Client: The target is a DUF3024 domain-containing protein from Saccharibacillus, possibly just one domain of it: MDTLTAKRMEALLRGYIAEKIPPSMRTAVRLVYKMEEDRVTLTEERPEPPQYGWTGKDLAQFRLEQGAWSLYAKDETGQWTMAESLAPRHDFEDQLEQFELDPAGLFWK

My starting design is a 73-residue minibinder: RRRERRRRRFEREFAPYDRAAERLRRLAREKGLSPEEVEELIIIVFRDLPIPGPFSKPPSEEALEAAIEEFRQ

Predicted complex (target, then binder):
Amino acid sequence: MDTLTAKRMEALLRGYIAEKIPPSMRTAVRLVYKMEEDRVTLTEERPEPPQYGWTGKDLAQFRLEQGAWSLYAKDETGQWTMAESLAPRHDFEDQLEQFELDPAGLFWK
Amino acid sequence: RRRERRRRRFEREFAPYDRAAERLRRLAREKGLSPEEVEELIIIVFRDLPIPGPFSKPPSEEALEAAIEEFRQ
């Protein structure tokens, strides 16, 4: 993916992450992302006593496949499984919105 | 437009949690916890909660009181 597209996606992700967590919970949970050539992984991190280092649980993965962004969730075995109820979308922002709305309840439990 | 609707929804969903956090701080201070202990208690209570959504609920007052008592032991 080209540099301008990647920069636009990072701006969208940072804005989303900054808004998704209530002010009151920002010391207790955060969202982080990792962007790669063909995928973006969102991870939910929480402090774990006693040192309160942040430990992560993968939340979702967006994969660029055949010119469209597919959305993946982790199944009960810890493997990434395509969210069959969510059609691939060419526009990353559209797929991020579907992730937020989560009509099938796959990501926000 | 889309972003503005999302932000308004988040504010609605977040407000009860922000109020619960303020209440926890107030109760903990009344029970004599130091500022550092209060912030640690916030982390302990809130790290176990899901990120707020349309059907999620903040901790009840009883849950906050129980958390303070458990922390003091």

How does it sit?

Consultant: All structures and outcomes here are computed, and none is confirmed by experiment. The binder's first helix sets arginines against target Glu19, Asp94, Glu97 and Glu100. Its second helix meets the target around Ala28, Pro47 and Tyr52, and the following loop nestles Ile51 among target Ile21, Val29, Leu31 and Trp108. Residues are the binder's unless labelled as the target's, and each variant is compared with the parent sequence, the best design so far.

Client: Phe14 rests against target Glu19 through Pro22. Is F14L likely to strengthen binding?

Consultant: No, it probably weakens it. Leucine reaches only target Lys20 and Pro22, so it seems to cover less surface while adding no hydrogen bond.

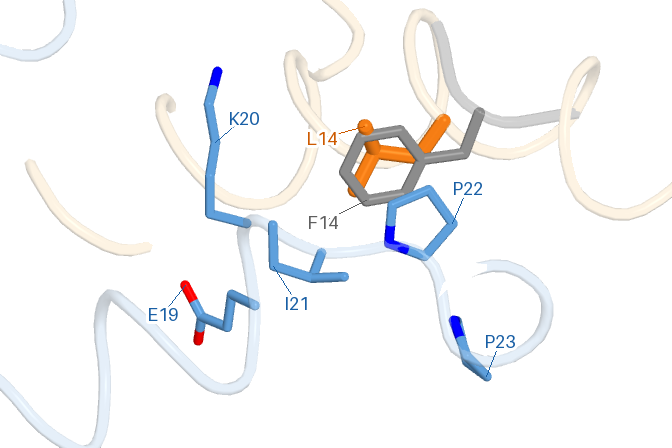
F14L beside target Glu19 through Pro23, with the old side chain gray, the new one orange and target residues blue. In every panel, a dashed line is a polar contact in that particular model; the description keeps to bonds found in a majority of the models.

Client: Categorise R9Q/F14W: affinity-enhancing, affinity-reducing or affinity-neutral. Arg9 forms a salt bridge with target Glu100, and Phe14 lies along target Glu19 through Pro22.

Consultant: Affinity-neutral, by prediction. Gln9 hydrogen-bonds to target Glu100, while Trp14 bonds to the backbone of target Lys20 and touches target Pro22 and Met25. These may roughly replace what is lost.

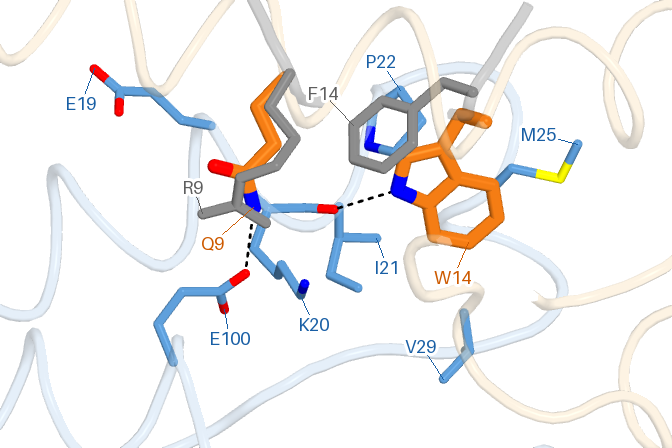
R9Q/F14W with target Lys20, Pro22, Met25 and Glu100.

Client: Arg2 pairs with target Asp94, and Ile43 fits against target Thr27, Pro47 and Tyr52. Is the R2L/I43L variant predicted to bind more strongly?

Consultant: No, it appears to bind far more weakly. Leu2 touches target Glu93 but cannot form a salt bridge, and Leu43 trades the old contacts for target Ala28. Lost charge or altered shape could be responsible.

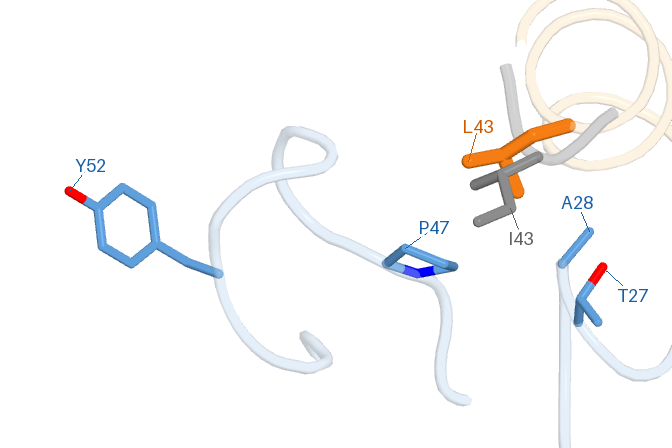
I43L with target Thr27, Ala28, Pro47 and Tyr52.

Client: Arg47 lies across target Ala28, Pro47 and Pro49, and its backbone hydrogen-bonds to target Arg46. Tighter or looser binding after R47K?

Consultant: Much looser, as modelled. Lysine keeps the backbone bond but rests only on target Pro49, and Glu40 loses target Tyr52. Since the charge is unchanged, arginine's longer, flat-ended shape probably matters.

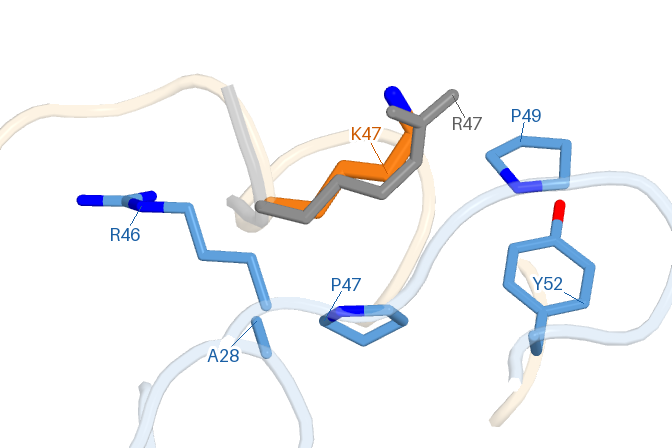
R47K with target Ala28, Arg46, Pro47 and Pro49.

Client: Is E40M/R47G likely to strengthen binding? Glu40 hydrogen-bonds to target Tyr52, and Arg47 covers target Ala28, Pro47 and Pro49.

Consultant: No, it probably weakens it greatly. Met40 finds no lasting partner, and Gly47 keeps only the backbone bond. Both changes strip contacts from the second helix, and glycine may also destabilise it.

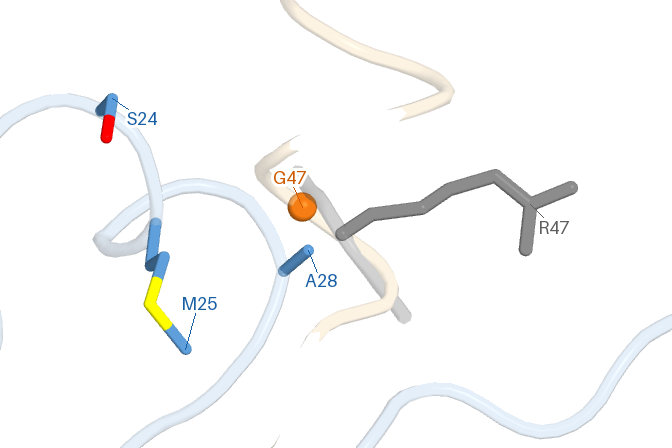
R47G near target Ser24, Met25 and Ala28, with the old binder overlaid on the new pose.

Client: How would you categorise R2L/R47Q, which replaces the arginines at target Asp94 and target Pro47?

Consultant: Strongly affinity-reducing in the prediction. Leu2 again forfeits the salt bridge. Gln47 keeps target Ala28 and the backbone bond but misses both target prolines. That fits a need for arginine's reach, though R2L may contribute.

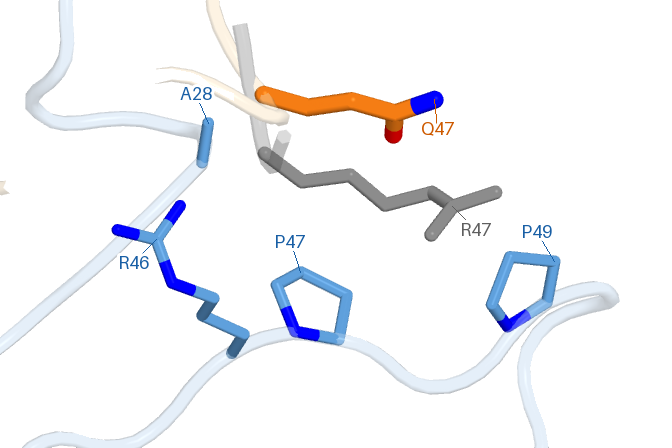
R47Q with target Ala28, Arg46, Pro47 and Pro49.

Client: Pro50, in the loop, only grazes target Met25 and Arg46. Is P50V predicted to bind more strongly?

Consultant: No, it appears to bind much more weakly, although valine gains contact with target Lys109. The contacts don't explain this well. Proline's rigid ring may hold the loop in shape for Ile51.

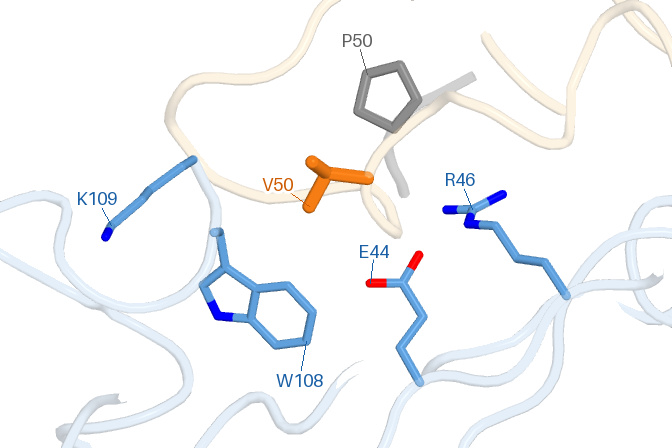
P50V with target Glu44, Arg46, Trp108 and Lys109.

Client: Arg2 meets target Asp94 and Glu97, while Ile44 just brushes target Tyr52. Tighter or looser after R2H/I44L?

Consultant: Neither, really, in the prediction. His2 stays against target Glu97 without the salt bridge, and Leu44 reaches target Pro49. Either that bridge is dispensable or the new contact offsets its loss.

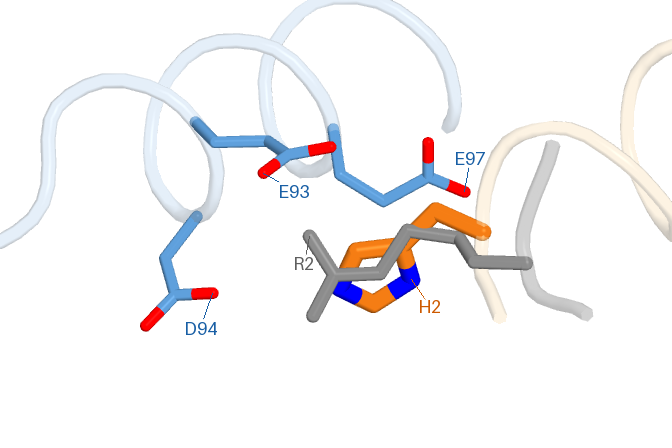
R2H with target Glu93, Asp94 and Glu97.

Client: Phe14 and Pro52 both touch target Pro22, and Pro52 also meets target Met25. Is F14D/P52Y likely to strengthen binding?

Consultant: No, it probably weakens it severely. The binder's placement becomes too uncertain to describe contacts. An acid near target Glu19 or a bulky ring in the loop could each be unfavorable.

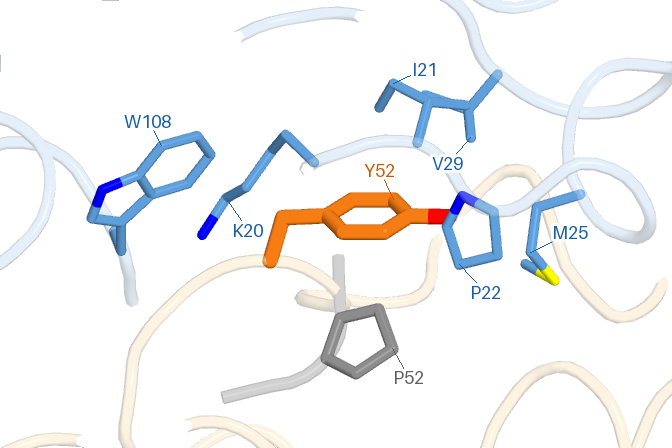
P52Y with target Lys20, Pro22, Met25 and Trp108.

Client: Categorise F10W/F14Y. Phe10 sits against target Glu19, Lys20 and Glu100, next to Phe14 on target Glu19 through Pro22.

Consultant: Predicted to be strongly affinity-reducing. Trp10 hardly reaches target Glu19, while Tyr14 hydrogen-bonds to target Lys20 and Glu100 but leaves target Pro22. The enlarged rings may not fit together.

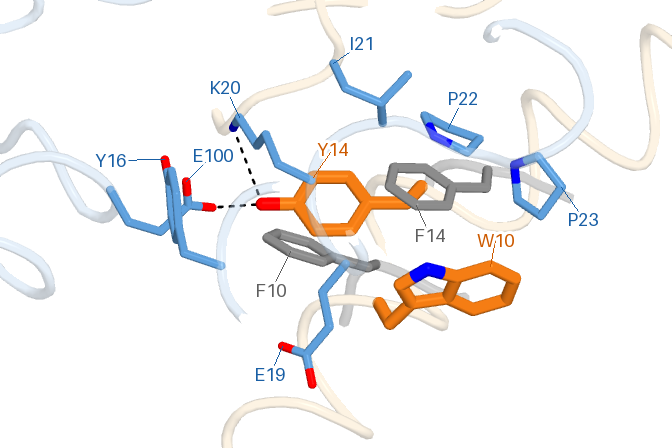
F10W/F14Y with target Tyr16, Glu19, Lys20, Pro22 and Glu100.

Client: Is R2G/F14Y predicted to bind more strongly? It removes Arg2 from target Asp94 and alters the ring beside target Lys20.

Consultant: No, it appears to bind more weakly. Gly2 makes no stable contact. Tyr14 bonds to the backbone of target Lys20 and keeps target Pro22, but loses target Glu19 and Ile21. The new bond apparently cannot offset the combined losses.

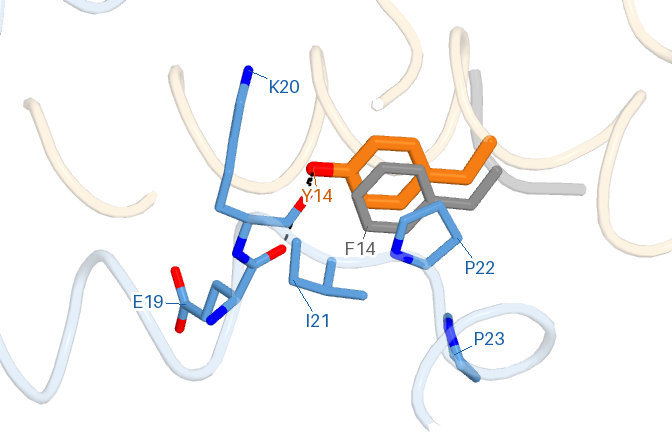
F14Y with target Glu19 through Pro23.

Client: Tighter or looser after F14N, replacing the ring that lies along target Glu19 through Pro22?

Consultant: Tighter, by prediction, so this becomes the parent sequence. Asn14 hydrogen-bonds to the backbone of both target Glu19 and Lys20 while still touching target Pro22. A small amide probably suits the exposed backbone where this target helix ends. Arg3 and Arg6 also gain salt bridges to target Glu93.

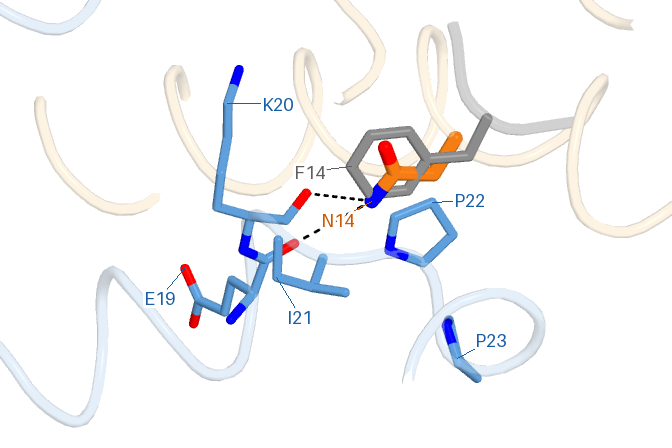
F14N with target Glu19 through Pro23.

Client: Arg47 now rests on target Pro47 and Pro49, and Asp48 skims target Arg46. Is R47W/D48A likely to strengthen binding?

Consultant: No, it probably weakens it greatly. Trp47 adds a bond to the backbone of target Pro47 but loses target Pro49, and Ala48 remains marginal. Tryptophan may fit poorly, or removing an acid near target Arg46 may be costly.

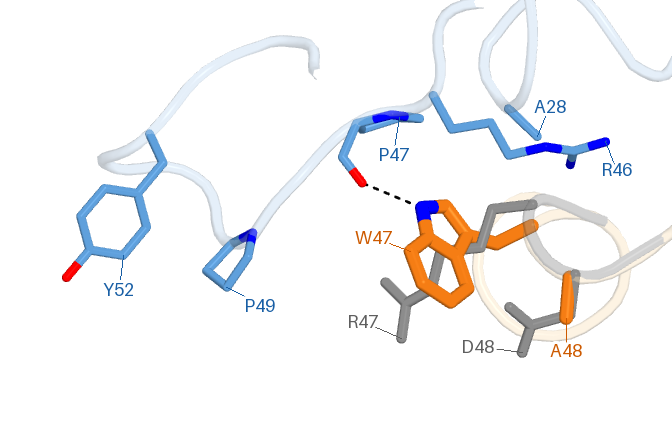
R47W/D48A with target Ala28, Arg46, Pro47 and Pro49.

Client: Categorise R9H/I44V. In this parent sequence Arg9 pairs with target Glu97, and Ile44 is only just in reach of target Tyr52.

Consultant: Affinity-neutral, as computed. His9 hydrogen-bonds to target Glu100, and Val44 stays peripheral. As with glutamine, a polar partner for that glutamate may be enough at position 9.

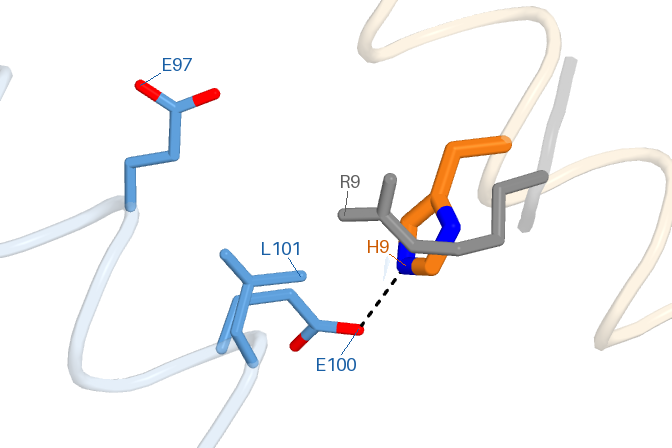
R9H with target Glu97, Glu100 and Leu101.

Client: Phe10 contacts target Tyr16, Glu19, Lys20 and Glu100, while Phe55 has no consistent partner. Is F10I/F55R predicted to bind more strongly?

Consultant: Yes, it appears to, and it becomes the parent sequence, with Asn14 retained. Ile10 keeps those contacts except target Glu19. Arg55 forms a salt bridge with target Asp102 and bonds to the backbone of target Trp108, while Pro50 and Ser56 now engage target Lys109. Anchoring the loop plausibly helps, though neither substitution can be credited alone.

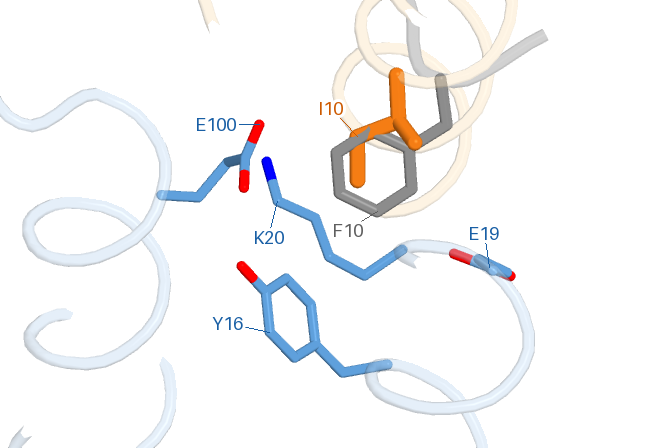
F10I with target Tyr16, Glu19, Lys20 and Glu100.

Client: Phe46 leans on target Met25, and Pro50 on target Lys109. Tighter or looser after F46L/P50V?

Consultant: Much looser, as modelled. Both new residues keep those partners, but Ser56 loses its backbone bond to target Lys109. This again suggests that proline shapes the loop, although the smaller Leu46 may contribute.

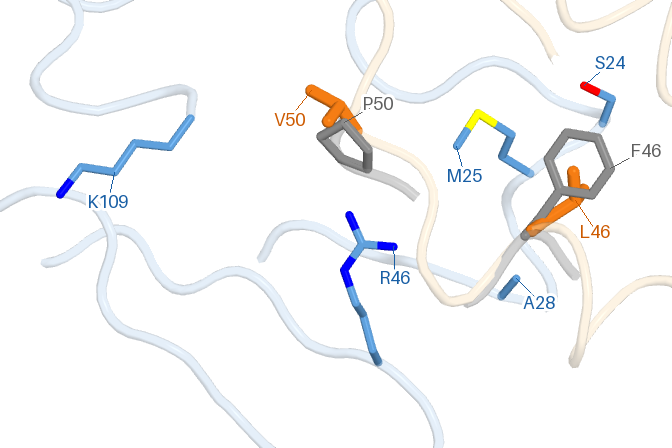
F46L/P50V with target Met25, Arg46 and Lys109.

Client: Asn14 bonds to the backbone of target Glu19 and Lys20, and Ser56 to that of target Lys109. Is N14V/S56V likely to strengthen binding?

Consultant: No, it probably weakens it. Val14 touches only target Pro22, and Val56 lies against target Trp108 and Lys109. Both positions lose their hydrogen bonds, and nonpolar contact seems a poor replacement.

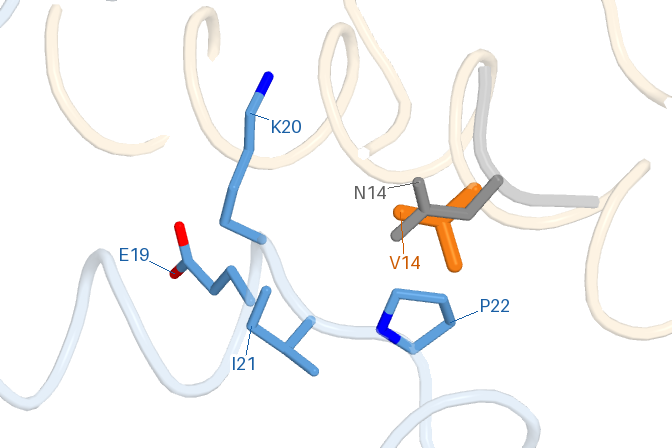
N14V with target Glu19 through Pro22.

Client: Which design is best overall?

Consultant: The one carrying F10I/F14N/F55R. It is predicted to bind more strongly than the starting design, with a confidently modelled interface: RRRERRRRRIERENAPYDRAAERLRRLAREKGLSPEEVEELIIIVFRDLPIPGPRSKPPSEEALEAAIEEFRQ

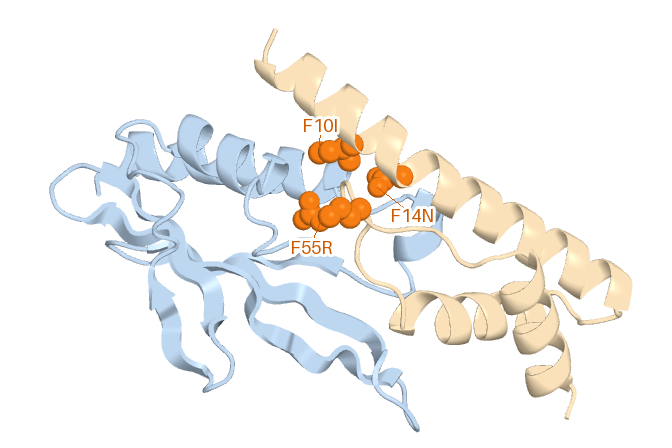
The final complex, with the target pale blue, the binder pale orange and the side chains that differ from the start as orange spheres.

Client: What does this target want from a binder?

Consultant: The predictions favor a first helix rich in arginine facing target Glu93, Asp94, Glu97 and Glu100, with some latitude for polar residues at positions 2 and 9. They favor asparagine at 14 to bond with the target backbone, and Asp18 stays paired with target Ser24. The best design also combines a compact hydrophobic residue at 10 with arginine at 55, reaching target Asp102.

On the second helix and loop, they favor keeping Arg47 and Pro50, and more tentatively Ile43, Phe46 and Pro52, which change only alongside other substitutions. Ile51 fills a largely hydrophobic site, though no variant tests it. The predictions argue against replacing Arg47, even with lysine, against valine at 50, against leucine or probably valine at 14, and against enlarging the rings at 10 and 14 together.